Client: The target is a putative Hpt protein from Pseudomonadota; Hpt domains pass phosphoryl groups along bacterial signalling relays. The binder is a nanobody.
Target sequence: MSGDKIVVVIDRDLEDIVPGYIENRHKDIEALRKAVEEGDTETANVLGHRMKGSGAGYGFDEITEIGRHIETSAKSNDIDGVKKGVADLESYLQRVEVTYE
Starting nanobody sequence: QVQLVESGGGLVQAGGSLRLSCAASERISSFAFMGWFRQAPGKEREFVAAISWTGGFTDYADSVKGRFTISRDNNKNTISLQMNSLKPEDTAVYYCAALEGYYNYRDPDDYDHWGQGTQVTVSS

This is the structural model for those sequences.
């Protein structure tokens, strides 16, 4: 079922924000891939922390959980854990469909 | 280099009003959010208000809702904070801040650029 769409219902008050939020998470994927290649766990820690701290507030509980995983992996120097978190983020963003209420 | 300059602070009696302004050296549409934070003596810097680059989204700390209004003026390249019904508890240094990406606009640790601050003192 890895190709199935994930419908996320978000408060219409956030309609102006959510497209930019999602676009920025794609930029995070690029930055995290570079961090994995370079062994840069500090960048991974920062970006993981920021995703953890912001996801739920924009309606994306899954992004918070992925951010927590990336942050935890970065803090323990587990670059393979960071790499897995990046893959999960990319899969999630490809599957997510936002509707507003 | 981004520079943010606050103005409009001062001494005011409880119940009064003040309007803070923040001028930016770069277009404010370059930031996902701009916001106001404050720090009272002996306390940590806390969120006051934020506004999106479009102006279509605003949010406020519970302690200031209904009394403070954040706004933006793209022509002057400024944001403002209208503060009404001021209380002694509002006494603090107020900081303008800019957040380049879509992250936690309530968390001061996520912000990329800060002004030097302007003192607001509310006498009882």
């Amino acid at each position: 079922m890895s190709g199935d769409k994930i419908v996320v219902v978000i408060d219409r008050d956030l309609e102006d924000i959510v497209p930019g939020y999602i676009e920025n998470r794609h930029k995070d994927i690029e930055a995290l891939r570079k961090a994995v290649e370079e062994g840069d766990t500090e960048t991974a820690n920062v970006l993981g922390h920021r995703m953890k701290g912001s996801g739920a507030g924009y309606g994306f509980d899954e992004i918070t959980e992925i951010g927590r995983h990336i942050e935890t992996s970065a803090k323990s120097n587990d670059i393979d854990g960071v790499k897995k978190g990046v893959a999960d983020l990319e899969s999630y963003l490809q599957r997510v469909e936002v509707t507003y209420e | 280099q981004v520079q943010l300059v606050e103005s409009g602070g001062g001494l005011v009696q409880a119940g009064g009003s003040l309007r803070l302004s923040c001028a930016a050296s770069e277009r404010i549409s370059s930031f996902a959010f701009m916001g106001w934070f404050r720090q009272a003596p002996g306390k940590e810097r806390e969120f006051v208000a934020a506004i999106s680059w479009t102006g279509g989204f605003t949010d406020y700390a519970d302690s200031v809702k209904g009394r403070f209004t954040i706004s933006r003026d793209n022509n002057k390249n400024t944001i403002s904070l209208q503060m009404n019904s001021l209380k002694p508890e509002d006494t603090a240094v107020y900081y303008c801040a800019a957040l380049e990406g879509y992250y936690n606009y309530r968390d001061p640790d996520d912000y990329d650029h800060w002004g030097q601050g302007t003192q607001v003192t509310v006498s009882s």
Where does the nanobody sit?

Consultant: On a helical face of the target running from D13 to Y58, with greasy patches at L14, I17, Y21 and Y58 and charges at D16, R25, D28 and R50. In the nanobody, F33 (CDR1) and F57 (CDR2) pack on target I17, and CDR3 supplies most other contacts. No laboratory data stand behind any of this: the structures are modelled, and each effect is judged by how a structure prediction model scores the interface.

Client: Take Y to N at position 102, in CDR3. What does the tyrosine do?

Consultant: Y102 packs on target I17, G20, Y21 and N24, and its backbone hydrogen-bonds to N24 and R25. The mutant is predicted to bind far worse, so the working design stays as it is. N102 gets no reliable pose, so its contacts can't be read. A likely reason is that a small polar side chain can't replace the aromatic surface.

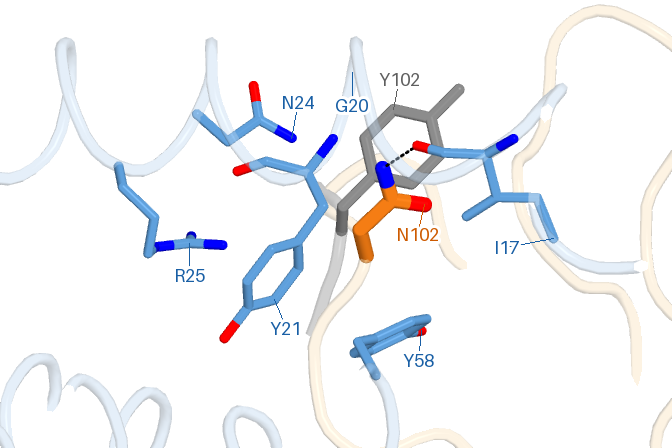
Y to N at position 102, with the old side chain in gray, the new one in orange and target residues including I17, Y21 and N24 in blue. Throughout, dashed lines are the polar contacts of just the one model drawn; the text counts only contacts that most of the models share.

Client: Next, three CDR3 replacements together: Y to K at position 102, Y to H at 103 and D to E at 110. Y103 hydrogen-bonds to target R25 and D28, packs on R25 and R50, and bonds through its backbone to Y58. D110 has a backbone hydrogen bond to R50.

Consultant: This mutant underperforms in silico by a wide margin and is dropped. None of the three new residues is placed reliably, so the loss can't be assigned to one of them. Perhaps the charged lysine suits the greasy surface around I17 and Y21 poorly.

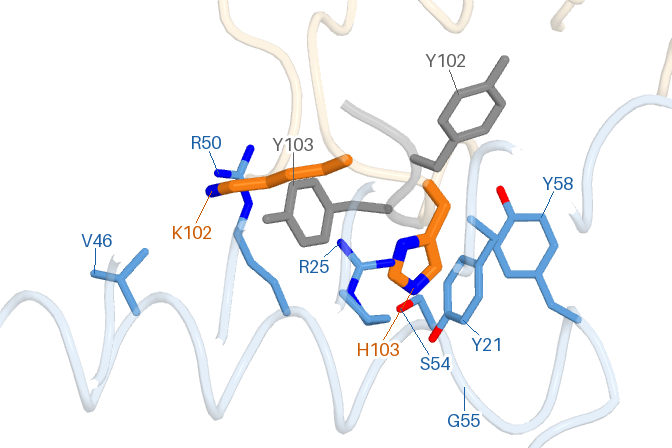
Y to K at position 102 and Y to H at position 103, laid onto the earlier design's pose near target Y21, R25 and R50.

Client: What about D to Y at position 107? The aspartate only grazes target H49.

Consultant: The replacement is predicted to diminish binding, and the working design is unchanged. Y107 finds no lasting contact with the target. Elsewhere, the backbone bonds from Y102 to N24 and from D110 to R50 disappear, as does D112's salt bridge with R50; G101 gains a backbone bond to R25. The bulkier side chain may disturb the loop without earning anything itself.

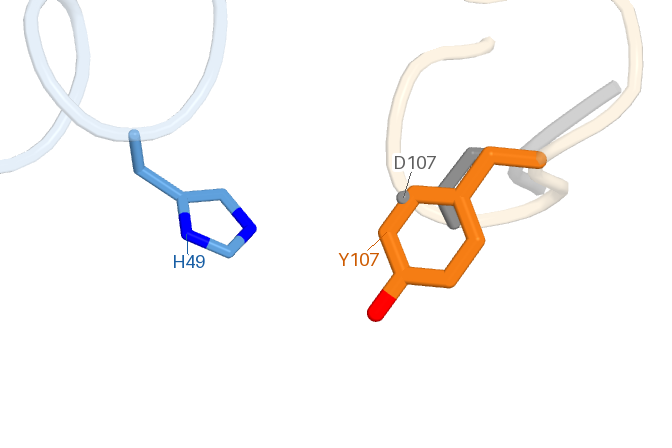
D to Y at position 107, close to target H49.

Client: And D to E at position 110 by itself, where the aspartate's only contact is that backbone bond to target R50?

Consultant: This one is predicted to bind better, and E110 joins the working design. It keeps the backbone bond, packs on R50 and forms a salt bridge with it, while D112 gives up its own. The longer acidic side chain probably reaches the arginine more easily.

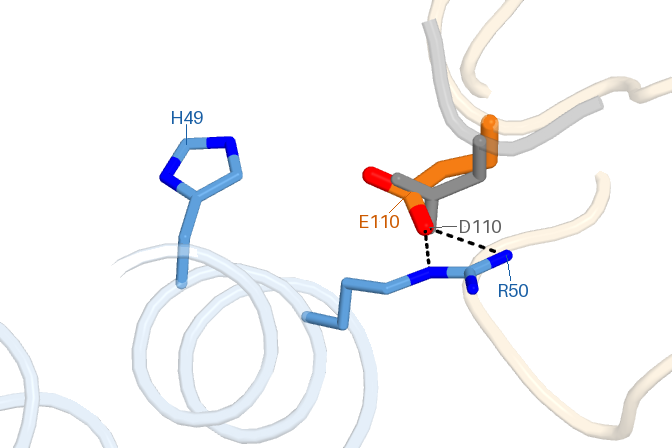
D to E at position 110, beside target R50 and H49.

Client: Now a pair: Y to F at position 102 and Y to R at position 103. Both tyrosines have the contacts already described.

Consultant: Affinity is expected to fall sharply, so neither is kept. F102 still packs on target I17, G20 and Y21 but keeps only the backbone bond to R25. R103 packs on R50 and keeps the backbone bond to Y58, yet loses the bonds to R25 and D28. E110 also loses its packing and backbone bond at R50, though W53 gains a side-chain bond to the backbone of D16. Placing one positive charge near another, R50, is a plausible cause, but the pair isn't separated.

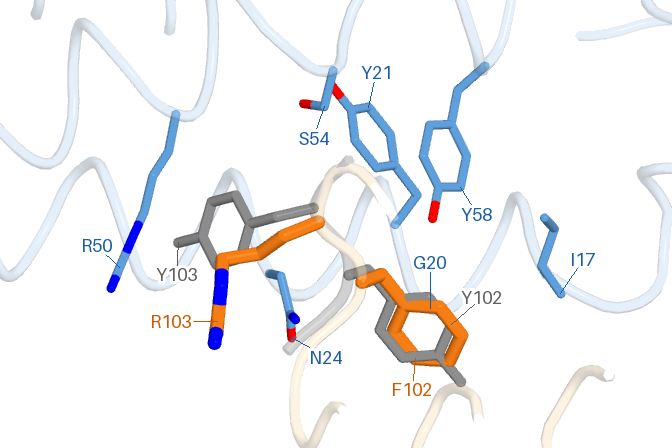
Y to F at position 102 and Y to R at position 103, among target I17, Y21, N24 and R50.

Client: Moving to CDR2: S to Y at position 52 with T to S at position 54. Both old residues hydrogen-bond to target D16, and T54 also packs on it.

Consultant: Together they are predicted to boost binding, and both are carried forward. Y52 packs on D16 and I17, while S54 has no steady contact; Y102 loses its backbone bond to N24. The tyrosine's added aromatic surface may outweigh the lost hydrogen bonds, but the two replacements aren't tested apart.

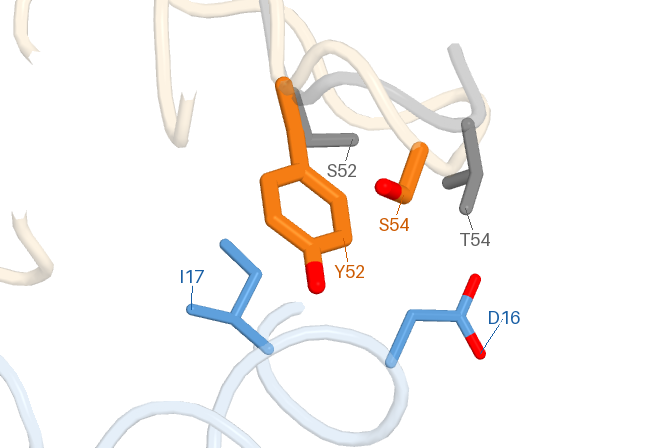
S to Y at position 52 and T to S at position 54, near target D16 and I17.

Client: Then N to T at position 104. The asparagine's side chain bonds to the backbone of target G53 and packs on S54.

Consultant: A large predicted loss, and N104 stays. T104 merely brushes G53 and S54, even though Y52 picks up a side-chain bond to the backbone of D16. Threonine is shorter and has no amide group, which probably costs the bond to G53.

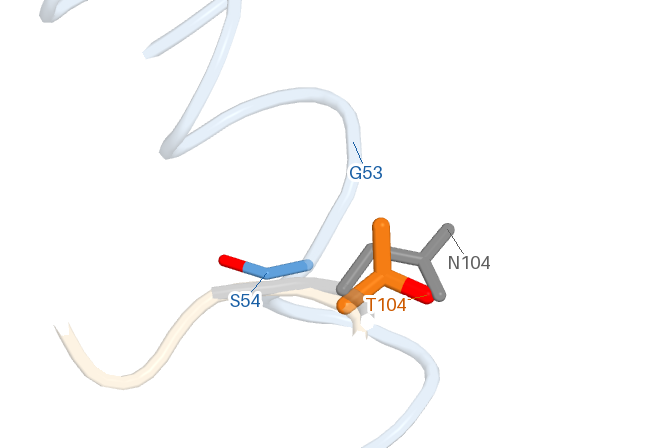
N to T at position 104, facing target G53 and S54.

Client: Three at once: Y to S at position 52, L to A at 99 and Y to W at 105. Y52 packs on target D16 and I17, L99 grazes R50, and Y105 packs on Y58.

Consultant: The mutant outperforms the working design in silico, so S52, A99 and W105 all go forward. W105 packs on I17 as well as Y58, S52 and S54 both hydrogen-bond to D16, and Y102 regains its backbone bond to N24. A99 touches nothing steadily, and E110 loses its backbone bond to R50. The larger aromatic at 105 may help, though the trio shares the credit.

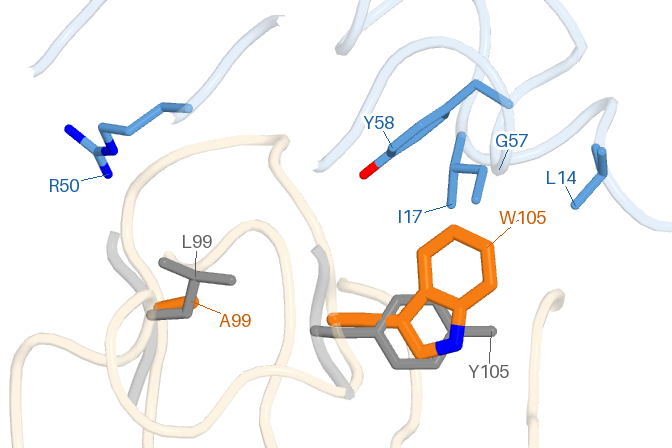
Y to W at position 105 and L to A at position 99, with target I17, R50 and Y58.

Client: Another trio: F to W at position 33, G to R at 56 and Y to K at 102. F33 packs on target I17 and Y58, G56 grazes D16, and Y102 now packs on Y58 too.

Consultant: It is expected to reduce affinity severely, and nothing is kept. No new residue has a trustworthy position, so the contacts can't say which one does the harm. Lysine giving up aromatic packing at 102 is one candidate.

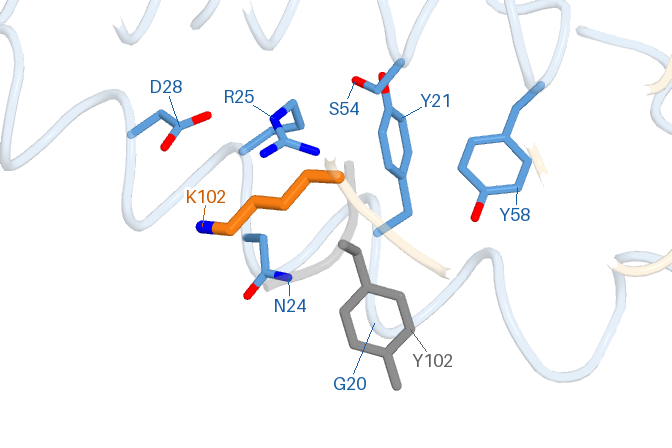
Y to K at position 102, near target Y21, N24, R25 and Y58.

Client: How about S to P at position 54 with W to R at position 105? S54 hydrogen-bonds to target D16, and W105 packs on I17 and Y58.

Consultant: The pair is predicted to bind far worse, leaving the working design intact. Neither new residue is placed with confidence. Proline has no hydroxyl to bond D16, and arginine lacks tryptophan's aromatic surface; either could contribute.

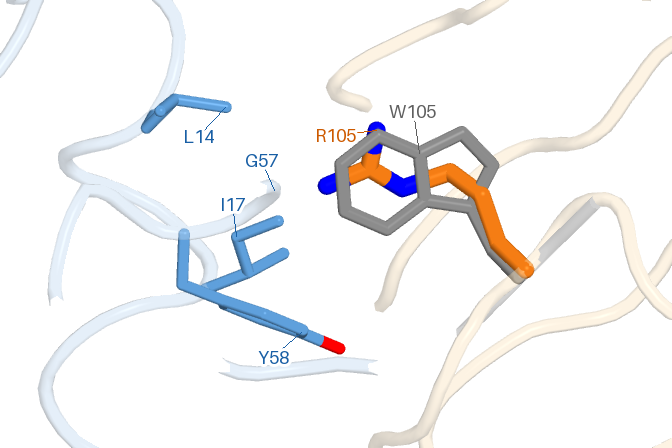
W to R at position 105, laid onto the earlier design's pose near target I17 and Y58.

Client: Back to position 103, with Y to E alone. The tyrosine still bonds to target R25 and D28 and packs on R25 and R50.

Consultant: This mutant underperforms in silico, and Y103 remains. E103 does find partners: a salt bridge with R25, a hydrogen bond to N24, packing on R50 and the same backbone bond to Y58. W53 and S54 also gain contacts at D16. But Y102 loses both backbone bonds and its packing on N24. A new charge pair seemingly doesn't make up for the lost aromatic ring.

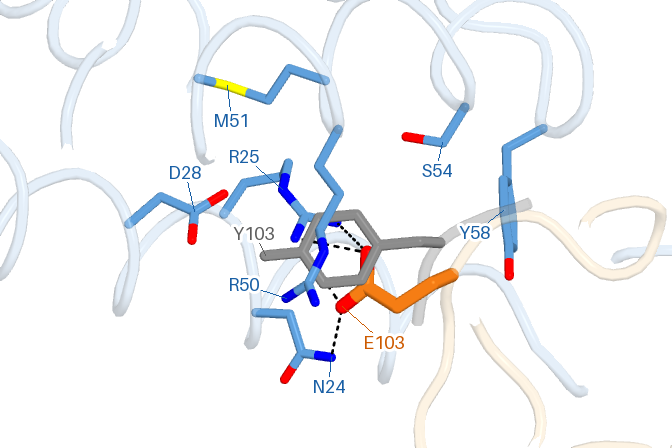
Y to E at position 103, with target N24, R25, D28 and R50.

Client: G to P at position 101, then. The glycine only skims target N24.

Consultant: Binding is predicted to drop steeply, so the glycine stays. P101 packs on N24, Y102's side chain bonds to the backbones of I17 and Y21, and Y103 packs on D28. In exchange, S52 and S54 lose their bonds to D16, and Y102 no longer packs on I17. Proline's stiff backbone may force the loop into a poorer arrangement.

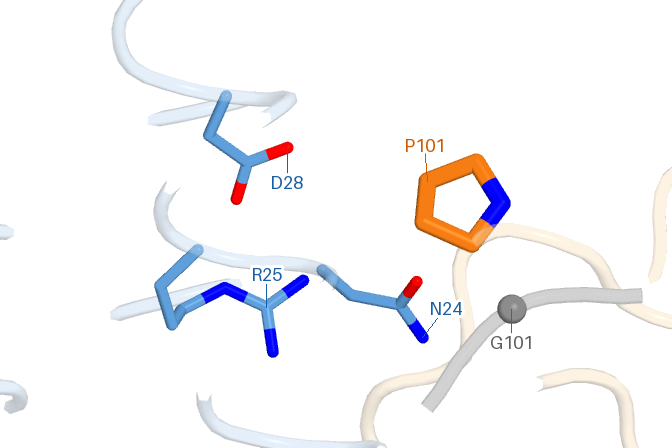
G to P at position 101, near target N24, R25 and D28.

Client: In CDR2, S to R at position 54 and G to Y at position 56. S54 hydrogen-bonds to target D16, which G56 just brushes.

Consultant: A predicted loss, and both are set aside. R54 packs on D16, and Y56 packs there too and adds a backbone bond. With more contact at D16, the listed contacts don't explain the result; crowding by two large side chains is only a guess.

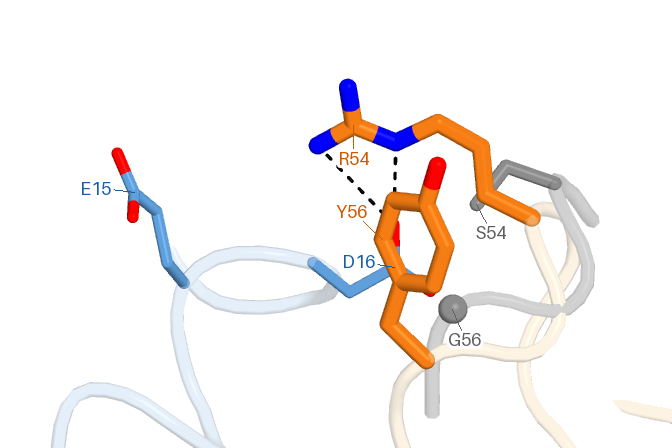
S to R at position 54 and G to Y at position 56, around target D16 and E15.

Client: Three neighbours change next: G to S at position 101, Y to V at 102 and Y to D at 103. Their old contacts are as before.

Consultant: The mutant is predicted to bind far worse and is rejected. S101 hydrogen-bonds to target N24, and D103 bonds to N24, packs on Y21, pairs with R25 and keeps the backbone bond to Y58. V102, however, scarcely meets N24 and Y58, and S52 loses D16. Losing two aromatic rings is the likeliest cause, though the three effects can't be separated.

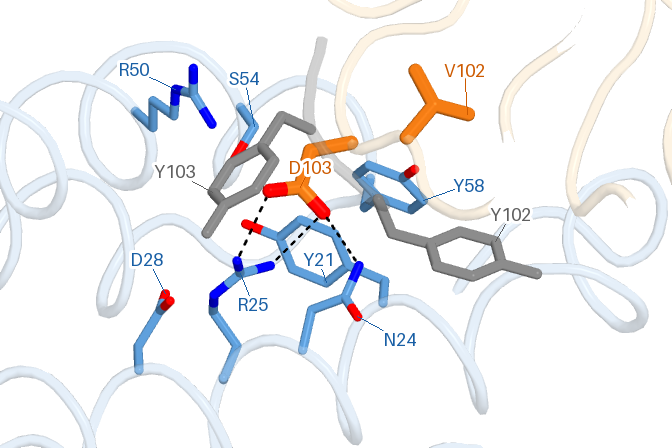
Y to V at position 102 and Y to D at position 103, among target Y21, N24, R25 and D28.

Client: What of W to G at position 53? The tryptophan makes only marginal contact with target D16.

Consultant: The replacement is expected to enhance affinity, and G53 enters the working design. It has no steady contact with the target, so the contacts don't account for the gain. Possibly the bulky side chain was simply doing little there.

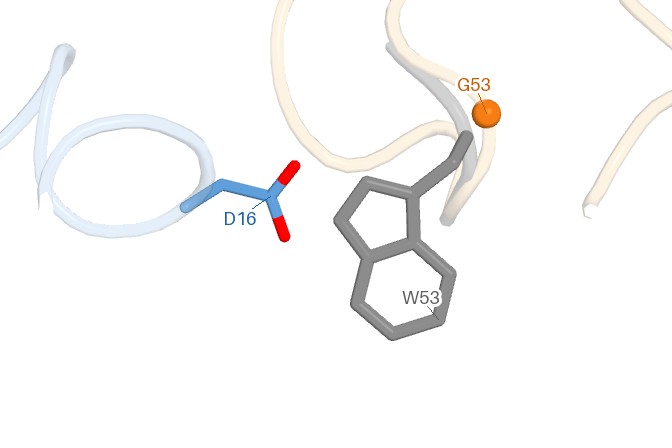
W to G at position 53, near target D16.

Client: And Y to I at position 103, against the tyrosine's bonds to target R25 and D28 and its packing on R25 and R50?

Consultant: It is predicted to bind worse, so Y103 is retained. I103 keeps only the backbone bond to Y58, while Y102 loses its backbone bond to R25 and E110 its salt bridge with R50. Isoleucine is greasy but can't form side-chain hydrogen bonds, which fits the loss.

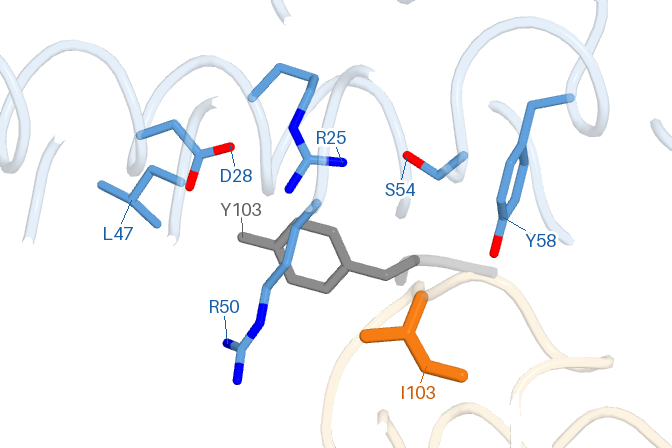
Y to I at position 103, with target R25, D28 and R50.

Client: Which design comes out on top, and what does this target want from a binder?

Consultant: The best is the working design with G53, S54, A99, W105 and E110, predicted to bind far better than the start.
Best design sequence: QVQLVESGGGLVQAGGSLRLSCAASERISSFAFMGWFRQAPGKEREFVAAISGSGGFTDYADSVKGRFTISRDNNKNTISLQMNSLKPEDTAVYYCAAAEGYYNWRDPDEYDHWGQGTQVTVSS

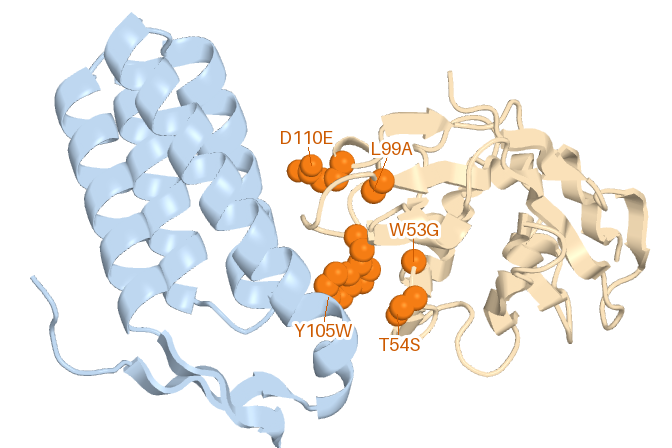
The whole complex, with the target in pale blue, the nanobody in pale orange and the side chains that differ from the start as orange spheres.

Consultant: The predictions favor a CDR3 built on aromatics. Position 103 wants tyrosine, which both packs and hydrogen-bonds beside R25, D28 and R50: E and I each lose alone, and H, R and D lose in combinations. Position 102 also favors tyrosine against I17 and Y21. N fails alone; K, V and F fail only in company, so F remains unsettled. Position 104 wants asparagine for the backbone of G53, and position 110 wants glutamate for R50, a gain seen in isolation.

Tryptophan at 105 looks favorable over I17 and Y58, but it arrived with other changes. In CDR2, serines at 52 and 54 suit D16, though Y52 also appeared in an improved mutant, so that preference is loose. Glycine is favored at 53. F33 and F57 cover the greasy patch around I17, but F33 is challenged only within a trio and F57 never.

What to avoid, on these predictions, is proline at 101, tyrosine at 107, and trading the aromatics at 102 and 103 for small or charged side chains. New contacts alone are no guarantee: several losing mutants gain some.